Q: A loop tyrosine sits among aliphatic side chains on the target, an endonuclease/exonuclease/phosphatase domain-containing protein from Enterococcus. The binder is a nanobody.

The target sequence: MKILTLNTHSWVDEQKARQIPVLAAEIAQGDYDIIALQEVNQSKEATQAYLDGFYCPTATDAPVKADNFALKLVEALQVLDKEYYWSWSFCHYGYKPYEEGVALLSKEPMIAKEFVVTDTGDYEADHARRILVGLTESSGQLIQVVSGHFDWWQEHFAQEWQRTLKDVGQAYPLIVAGDFNESADGPGYHLIMDSSDLVDAFVVATTRIGEFTVPGAIAGWEKDATPKRVDYVFADPTFAVQRYEVVFDGQRTPQISDHYGVSVELTLNN

The starting nanobody: QVQLQESGGGLVQAGGSLRLSCAASGSGGKIGYSGWYRQAPGKQREFVAISDGNRTLAAGSVKGRFTISRDNAKNTVYLQMNSLEPEDTAVYYCNVVPRNGDYWGQGTQVTVSA

Predicted structure:
Amino acid sequence: MKILTLNTHSWVDEQKARQIPVLAAEIAQGDYDIIALQEVNQSKEATQAYLDGFYCPTATDAPVKADNFALKLVEALQVLDKEYYWSWSFCHYGYKPYEEGVALLSKEPMIAKEFVVTDTGDYEADHARRILVGLTESSGQLIQVVSGHFDWWQEHFAQEWQRTLKDVGQAYPLIVAGDFNESADGPGYHLIMDSSDLVDAFVVATTRIGEFTVPGAIAGWEKDATPKRVDYVFADPTFAVQRYEVVFDGQRTPQISDHYGVSVELTLNN
Amino acid sequence: QVQLQESGGGLVQAGGSLRLSCAASGSGGKIGYSGWYRQAPGKQREFVAISDGNRTLAAGSVKGRFTISRDNAKNTVYLQMNSLEPEDTAVYYCNVVPRNGDYWGQGTQVTVSA
Repeated sequence: MKILTLNTHSWVDEQKARQIPVLAAEIAQGDYDIIALQEVNQSKEATQAYLDGFYCPTATDAPVKADNFALKLVEALQVLDKEYYWSWSFCHYGYKPYEEGVALLSKEPMIAKEFVVTDTGDYEADHARRILVGLTESSGQLIQVVSGHFDWWQEHFAQEWQRTLKDVGQAYPLIVAGDFNESADGPGYHLIMDSSDLVDAFVVATTRIGEFTVPGAIAGWEKDATPKRVDYVFADPTFAVQRYEVVFDGQRTPQISDHYGVSVELTLNN
Repeated sequence: QVQLQESGGGLVQAGGSLRLSCAASGSGGKIGYSGWYRQAPGKQREFVAISDGNRTLAAGSVKGRFTISRDNAKNTVYLQMNSLEPEDTAVYYCNVVPRNGDYWGQGTQVTVSA
């Protein structure tokens, strides 16, 4: 199974025009099974999209707009003969004029659920966070995959993480992918390792290509010029991780966001 | 505590149909996921179908042939199995996953003869 996570910083940067073409081409070529996306934007004032049977609504069923970044990605992939089931969770208002959320794409059908992991789900609250959870099949077994965009340790990270663990439960092998806003030497990372049996795909991978997921001095980190690893794929220890690769870093794959992506190849062992 | 009782298993010829039932008791009314798994002799237990009450997934090997459904008023989960093949021979287990818990039935035997 091959999974991608990327904080897309969608529609915000000067490079926005190439985000969809580059991302779609690399996903299609890489033949990813699951894609977890963060900072997935749509315009507040855009028209409501037409949604087909590949869209997997959550119970909230927030309106999807015609310029939704995940919708545009799914449409571009379909032109490349790659069909993905997908979902989007509206988390809060972001940069004007955007409604910001998280998304999941899956080759296999999925049941999508969202959970508020903060004290409020009010879209006007900048700190409001939701996780998007997809239940899907991998190699004859059900798994849960999370796309998450967590707040800083100083803000709400610990509450968000504890609620995440409670909401997903323990019935299915778990993958938590996303932007954790926490470096591997920080207290949030230690909380993840101490509160769960999850493994860090970077740490356990047989083959690693690259390490850091942000180059430093990006939005939210303006005063810190050191590269950081803040985007992760955490997996149930029953997964064997073969490969970890940093992608969209300007090396093998073009940079399309202020974050790099993480590509992981793993197999579920019974 | 939830208790699950499967029924509807038996012997059937290839191409035939069966409907499995799973009655849930003691749930208090809140069932998260409900599903069916199967285990053939010498094989690992494998996923067959699952539902959250509104939406369903089926394993690729049974897609289009098996349909999961549920009756919330009766707290009963069903598996409609059509176009049965000898490879479908297994013990079939009902599973219910509320927010806190993971419950299994004792299983019902399905045998598909050539």

How do they meet?

A: Structures and binding effects alike are model predictions here, with nothing measured. Numbering is sequential along each chain, not by an antibody scheme. That tyrosine, the target's Tyr172, lies against the binder's Tyr33 in CDR1, Ile50 in CDR2 and Val97 in CDR3. The binder's Tyr33, Asp52, Arg55 and Leu57 gather around target Ile111. In the framework, Phe47 makes a backbone-to-backbone hydrogen bond with target Gly140, and Gln44 hydrogen-bonds to target Asn270.

Q: What does Y33F+V97I+D102T do to the nanobody?

A: It is computed to be strongly unfavorable against the start. Tyr33 originally rests on the target's Ile111, Lys113, Leu135 and Tyr172, while Val97 and Asp102 meet target Ala171. The mutant cannot be placed reliably, so its contacts are unknown, and no single mutation can be blamed.

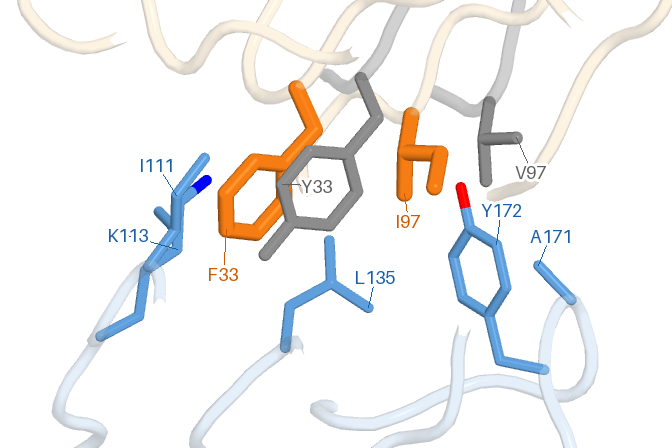
Y33F+V97I near target Ile111, Lys113, Ala171 and Tyr172, with old side chains gray, new ones orange and target residues blue. Throughout, dashed lines are the polar contacts of just the one model drawn; some don't hold up in repeat predictions, and the text doesn't count them.

Q: And I50S+A59Y+D102M?

A: This too comes out as strongly unfavorable, with no dependable binding geometry. Serine removes hydrocarbon that Ile50 lays against the target's Leu135, Leu142 and Tyr172, while tyrosine adds bulk where Ala59 grazes target Glu137. Either might matter, as might the methionine.

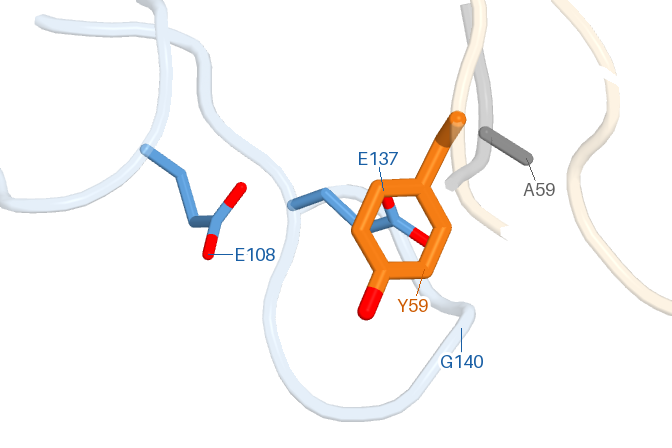
A59Y overlaid on the earlier pose, near target Glu108, Glu137 and Gly140.

Q: What about P98L alone, in CDR3?

A: The mutation is computed to be unfavorable. Neither proline nor leucine stays in touch with the target, so contacts do not explain it. Proline restricts the backbone and may help shape this version of the loop.

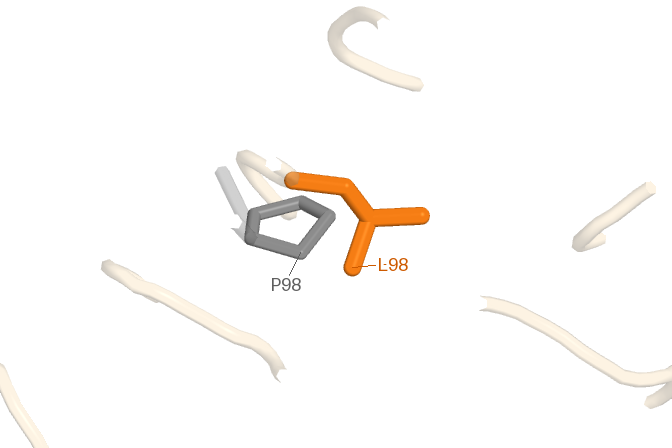
P98L, with no target residue close enough to draw.

Q: How does I50V+D52A+T56L+V97D fare?

A: The prediction is highly unfavorable and leaves the binder's position uncertain. In the start, Asp52 leans on target Ile111 and Thr56 skims it. Aspartate at 97 puts a charge where valine covers the target's Ala171 and Tyr172, a plausible cost that cannot be separated from the other mutations.

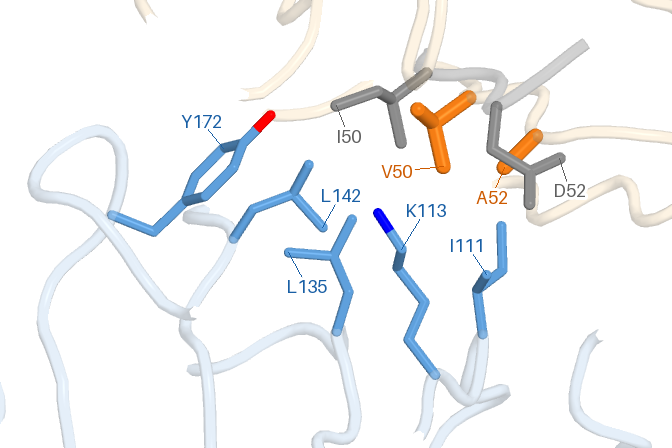
I50V+D52A near target Ile111, Leu135, Leu142 and Tyr172.

Q: What happens with A59I, in CDR2?

A: It is computed to be unfavorable. Isoleucine only brushes target Glu137, as alanine does, but the framework loses both the Gln44 contact with target Asn270 and the Phe47 backbone bond to target Gly140. The branched side chain may nudge that edge of the binder out of place.

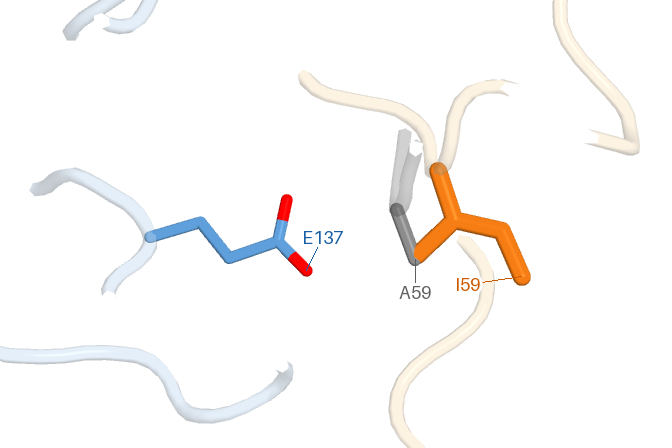
A59I beside target Glu137.

Q: And R55L, in the same loop?

A: That one mutation is computed to be strongly unfavorable. Arg55 hydrogen-bonds to the backbone of the target's Pro57 and Ala112 while lying against its Ile111. Leucine keeps the nonpolar contact, but its side chain cannot donate hydrogen bonds, and the Phe47 bond to target Gly140 also disappears. Arginine's polar tip therefore seems to act as an anchor.

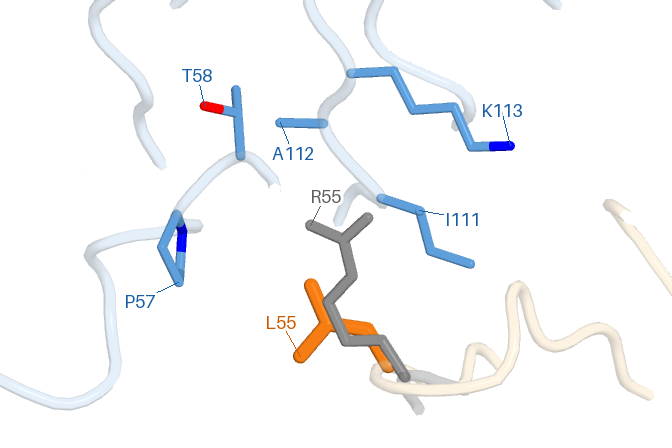
R55L near target Pro57, Ile111 and Ala112.

Q: What comes of A58T+N95Y+R99L+D102P?

A: The computed effect is unfavorable. Tyr95 presses on target Tyr172, which asparagine only grazes, Leu57 reaches target Leu135, and Arg45 gains a backbone hydrogen bond to target Gln141. However, position 102 lets go of target Ala171, Asp52 leaves target Ile111, and faint contacts at binder positions 58 and 99 vanish. The gains apparently do not cover the costs.

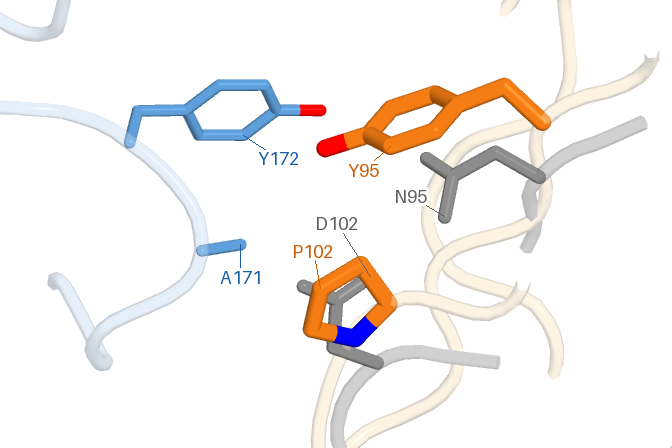
N95Y+D102P near target Ala171 and Tyr172.

Q: What does N54D do, in CDR2?

A: It is computed to be favorable and replaces the start as the best design so far. Neither residue holds a contact with the target, so the reason is unclear. Nearby, the binder's Asp52 leaves target Ile111 and lies against target Lys113. Extra negative charge might suit that lysine's surroundings.

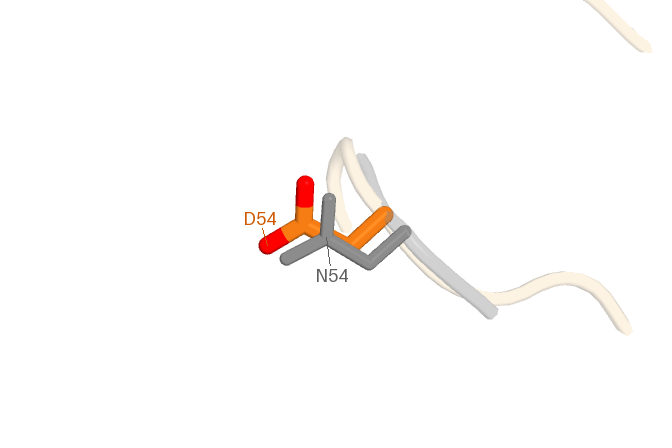
N54D, with no target residue within drawing range.

Q: With Asp54 carried forward, what about Y33W+A58P+D102N?

A: This design is predicted to be very unfavorable, and no trustworthy complex emerges. Tryptophan may be too large for Tyr33's place among the target's Ile111, Leu135 and Tyr172, or proline may distort CDR2. The replaced Ala58 and Asp102 have only glancing contacts.

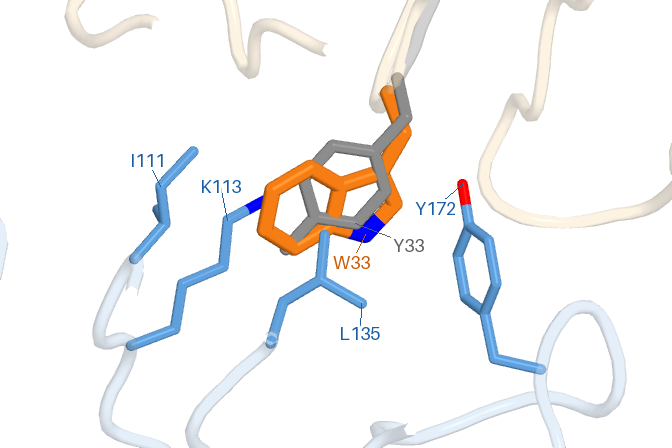
Y33W near target Ile111, Lys113, Leu135 and Tyr172.

Q: And Y33M+I50D+L57F+G101A?

A: It is computed to be strongly unfavorable, without a reliable placement. Three nonpolar contacts are altered together: position 33 loses its ring, position 50 brings charge toward the target's leucines, and a ring replaces Leu57, which fits against target Pro109, Met110 and Ile111.

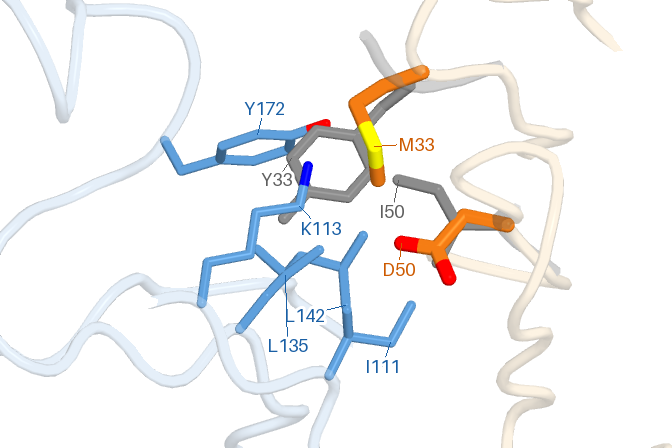
Y33M+I50D overlaid on the earlier pose, near target Ile111, Leu135, Leu142 and Tyr172.

Q: How about Y33S+I50Q+D52G+G101Y?

A: The result is computed as heavily unfavorable, and the new contacts cannot be read with confidence. Serine and glutamine would probably cover the target's Leu135 and Tyr172 less well than Tyr33 and Ile50 do, and glycine removes the side chain resting on target Lys113.

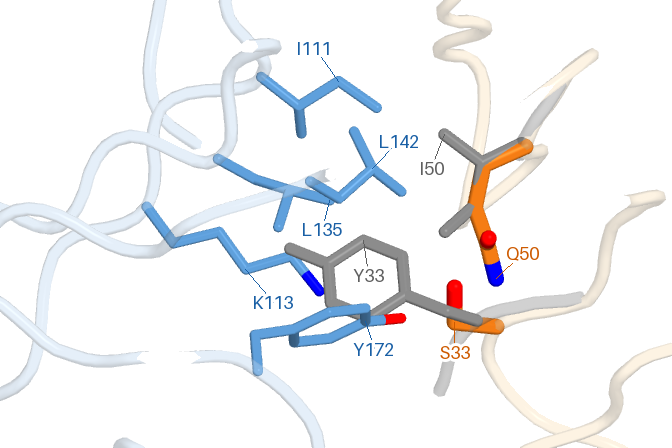
Y33S+I50Q overlaid on the earlier pose, near target Lys113, Leu135, Leu142 and Tyr172.

Q: What is predicted for Y33F+D52R+L57Y+A59F?

A: A large unfavorable change, with the binding geometry unresolved. Arginine would put positive charge by target Lys113, and rings at binder positions 57 and 59 could crowd the interface. Both designs containing Y33F fare badly, but neither isolates the loss of the hydroxyl.

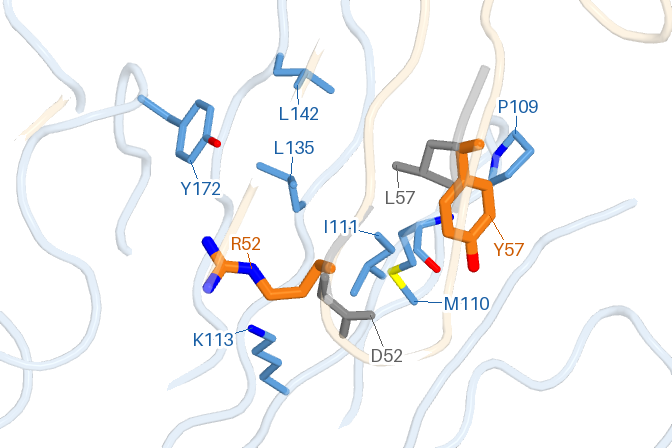
L57Y+D52R overlaid on the earlier pose, near target Pro109, Met110, Ile111 and Lys113.

Q: And G101P, in CDR3?

A: It is computed to be strongly unfavorable. Position 101 has no lasting target contact either way, and the binder's Arg99 even gains a hydrogen bond to the backbone of target Lys166. The contacts offer no explanation, though proline may force an awkward loop shape.

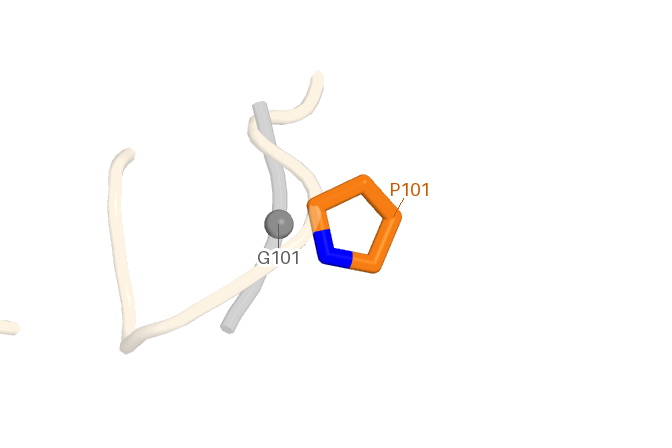
G101P, with no target residue near enough to show.

Q: What does I50N+L57I+A59N do?

A: This combination is computed to be highly unfavorable. The binder sits differently: position 50 leaves the target's Leu135, Leu142 and Tyr172 and merely skims its Tyr55, Pro57 and Ile111. Ile57 meets target Thr58 and Ile111, and Asn59 grazes target Ala59 and Asp61. Weaker nonpolar packing may let CDR2 slide.

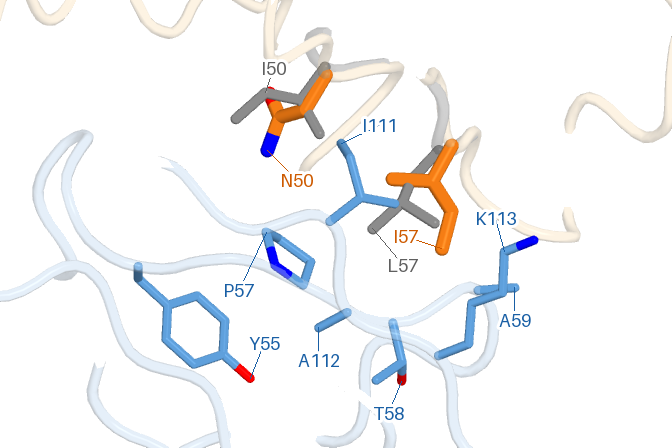
L57I+I50N with the old binder overlaid on the new pose, near target Tyr55, Pro57, Thr58 and Ile111.

Q: How does I31P+G32S+A58Y+D102Q fare?

A: It is computed to be favorable, and all four mutations join Asp54 in the best design so far. Gln102 settles against target Ala171, which aspartate only brushes in the preceding best, perhaps because glutamine reaches farther. Leu57 gains target Leu135. Ser32 lightly touches target Lys113, Tyr58 grazes target Glu137 as alanine does, and Pro31 has no stable contact. The credit belongs to the set.

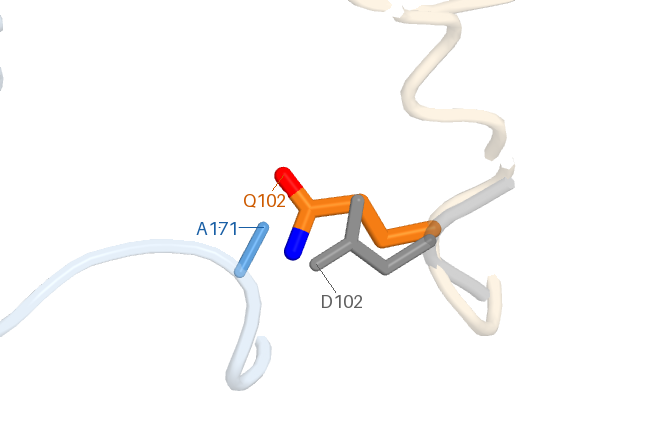
D102Q beside target Ala171.

Q: What about I50T+P98L+G101T on top of that?

A: The computed effect is favorable, making this the best design so far. Thr50 keeps only target Leu142 of isoleucine's partners, and Tyr33 stops packing against target Lys113. Leu98 and Thr101 make no persistent contact, but Asn100 between them now meets target Gly169, which suggests a reshaped CDR3. P98L is unfavorable alone in the starting design, so either its effect depends on context or the other mutations outweigh it.

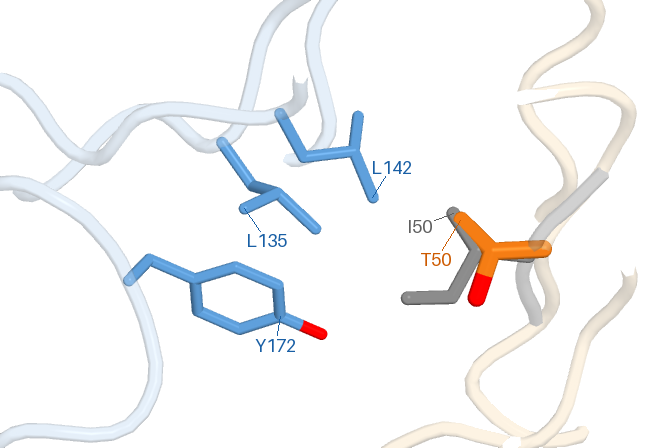
I50T near target Leu135, Leu142 and Tyr172.

Q: And D54V?

A: It is computed to be about neutral, so Asp54 stays. Neither side chain engages the target steadily, which suggests that negative charge is not essential here, at least in this design.

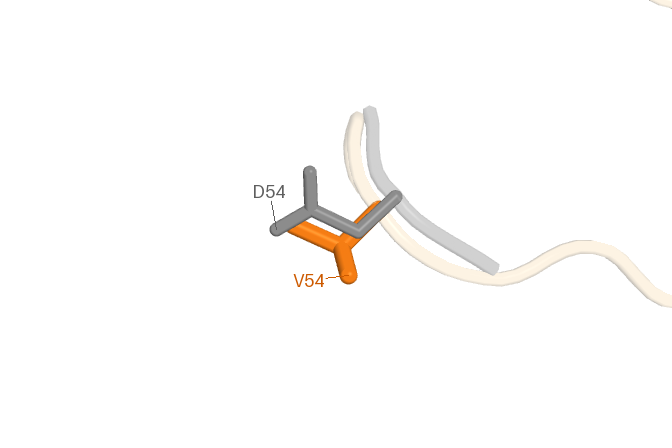
D54V, with no target residue close enough to appear.

Q: Which design comes out best overall?

A: The one carrying I31P+G32S+I50T+N54D+A58Y+P98L+G101T+D102Q. It is computed to be far more favorable than the start, with a confidently predicted interface.

Its sequence: QVQLQESGGGLVQAGGSLRLSCAASGSGGKPSYSGWYRQAPGKQREFVATSDGDRTLYAGSVKGRFTISRDNAKNTVYLQMNSLEPEDTAVYYCNVVLRNTQYWGQGTQVTVSA

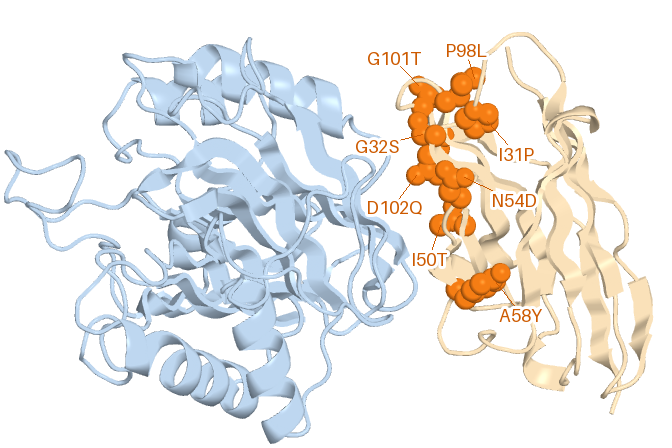
The whole final complex, with the target pale blue, the binder pale orange and side chains that differ from the start as orange spheres.

Q: What does this target want from a binder?

A: The predictions favor nonpolar cover for the target's Ile111, Leu135, Leu142 and Tyr172, supplied by the binder's aromatic Tyr33 and Phe47 and aliphatic Leu57 and Val97. Binder position 50 accepts isoleucine or, in the final combination, threonine.

Around that patch they favor hydrogen bonds, most clearly from Arg55 to the backbone of target Pro57 and Ala112. In the final design, Tyr33 also bonds to target Lys113 and Gln102 to the backbone of target Ala171. The framework's Gln44, Arg45 and Phe47 bond to target Asn270, Gln141 and Gly140, respectively.

In the binder, the predictions disfavor leucine at 55, isoleucine at 59 and proline at 101. Less certainly, since those mutations come only in groups, they also argue against replacing Tyr33 or Leu57, or putting charge at 50 or 97.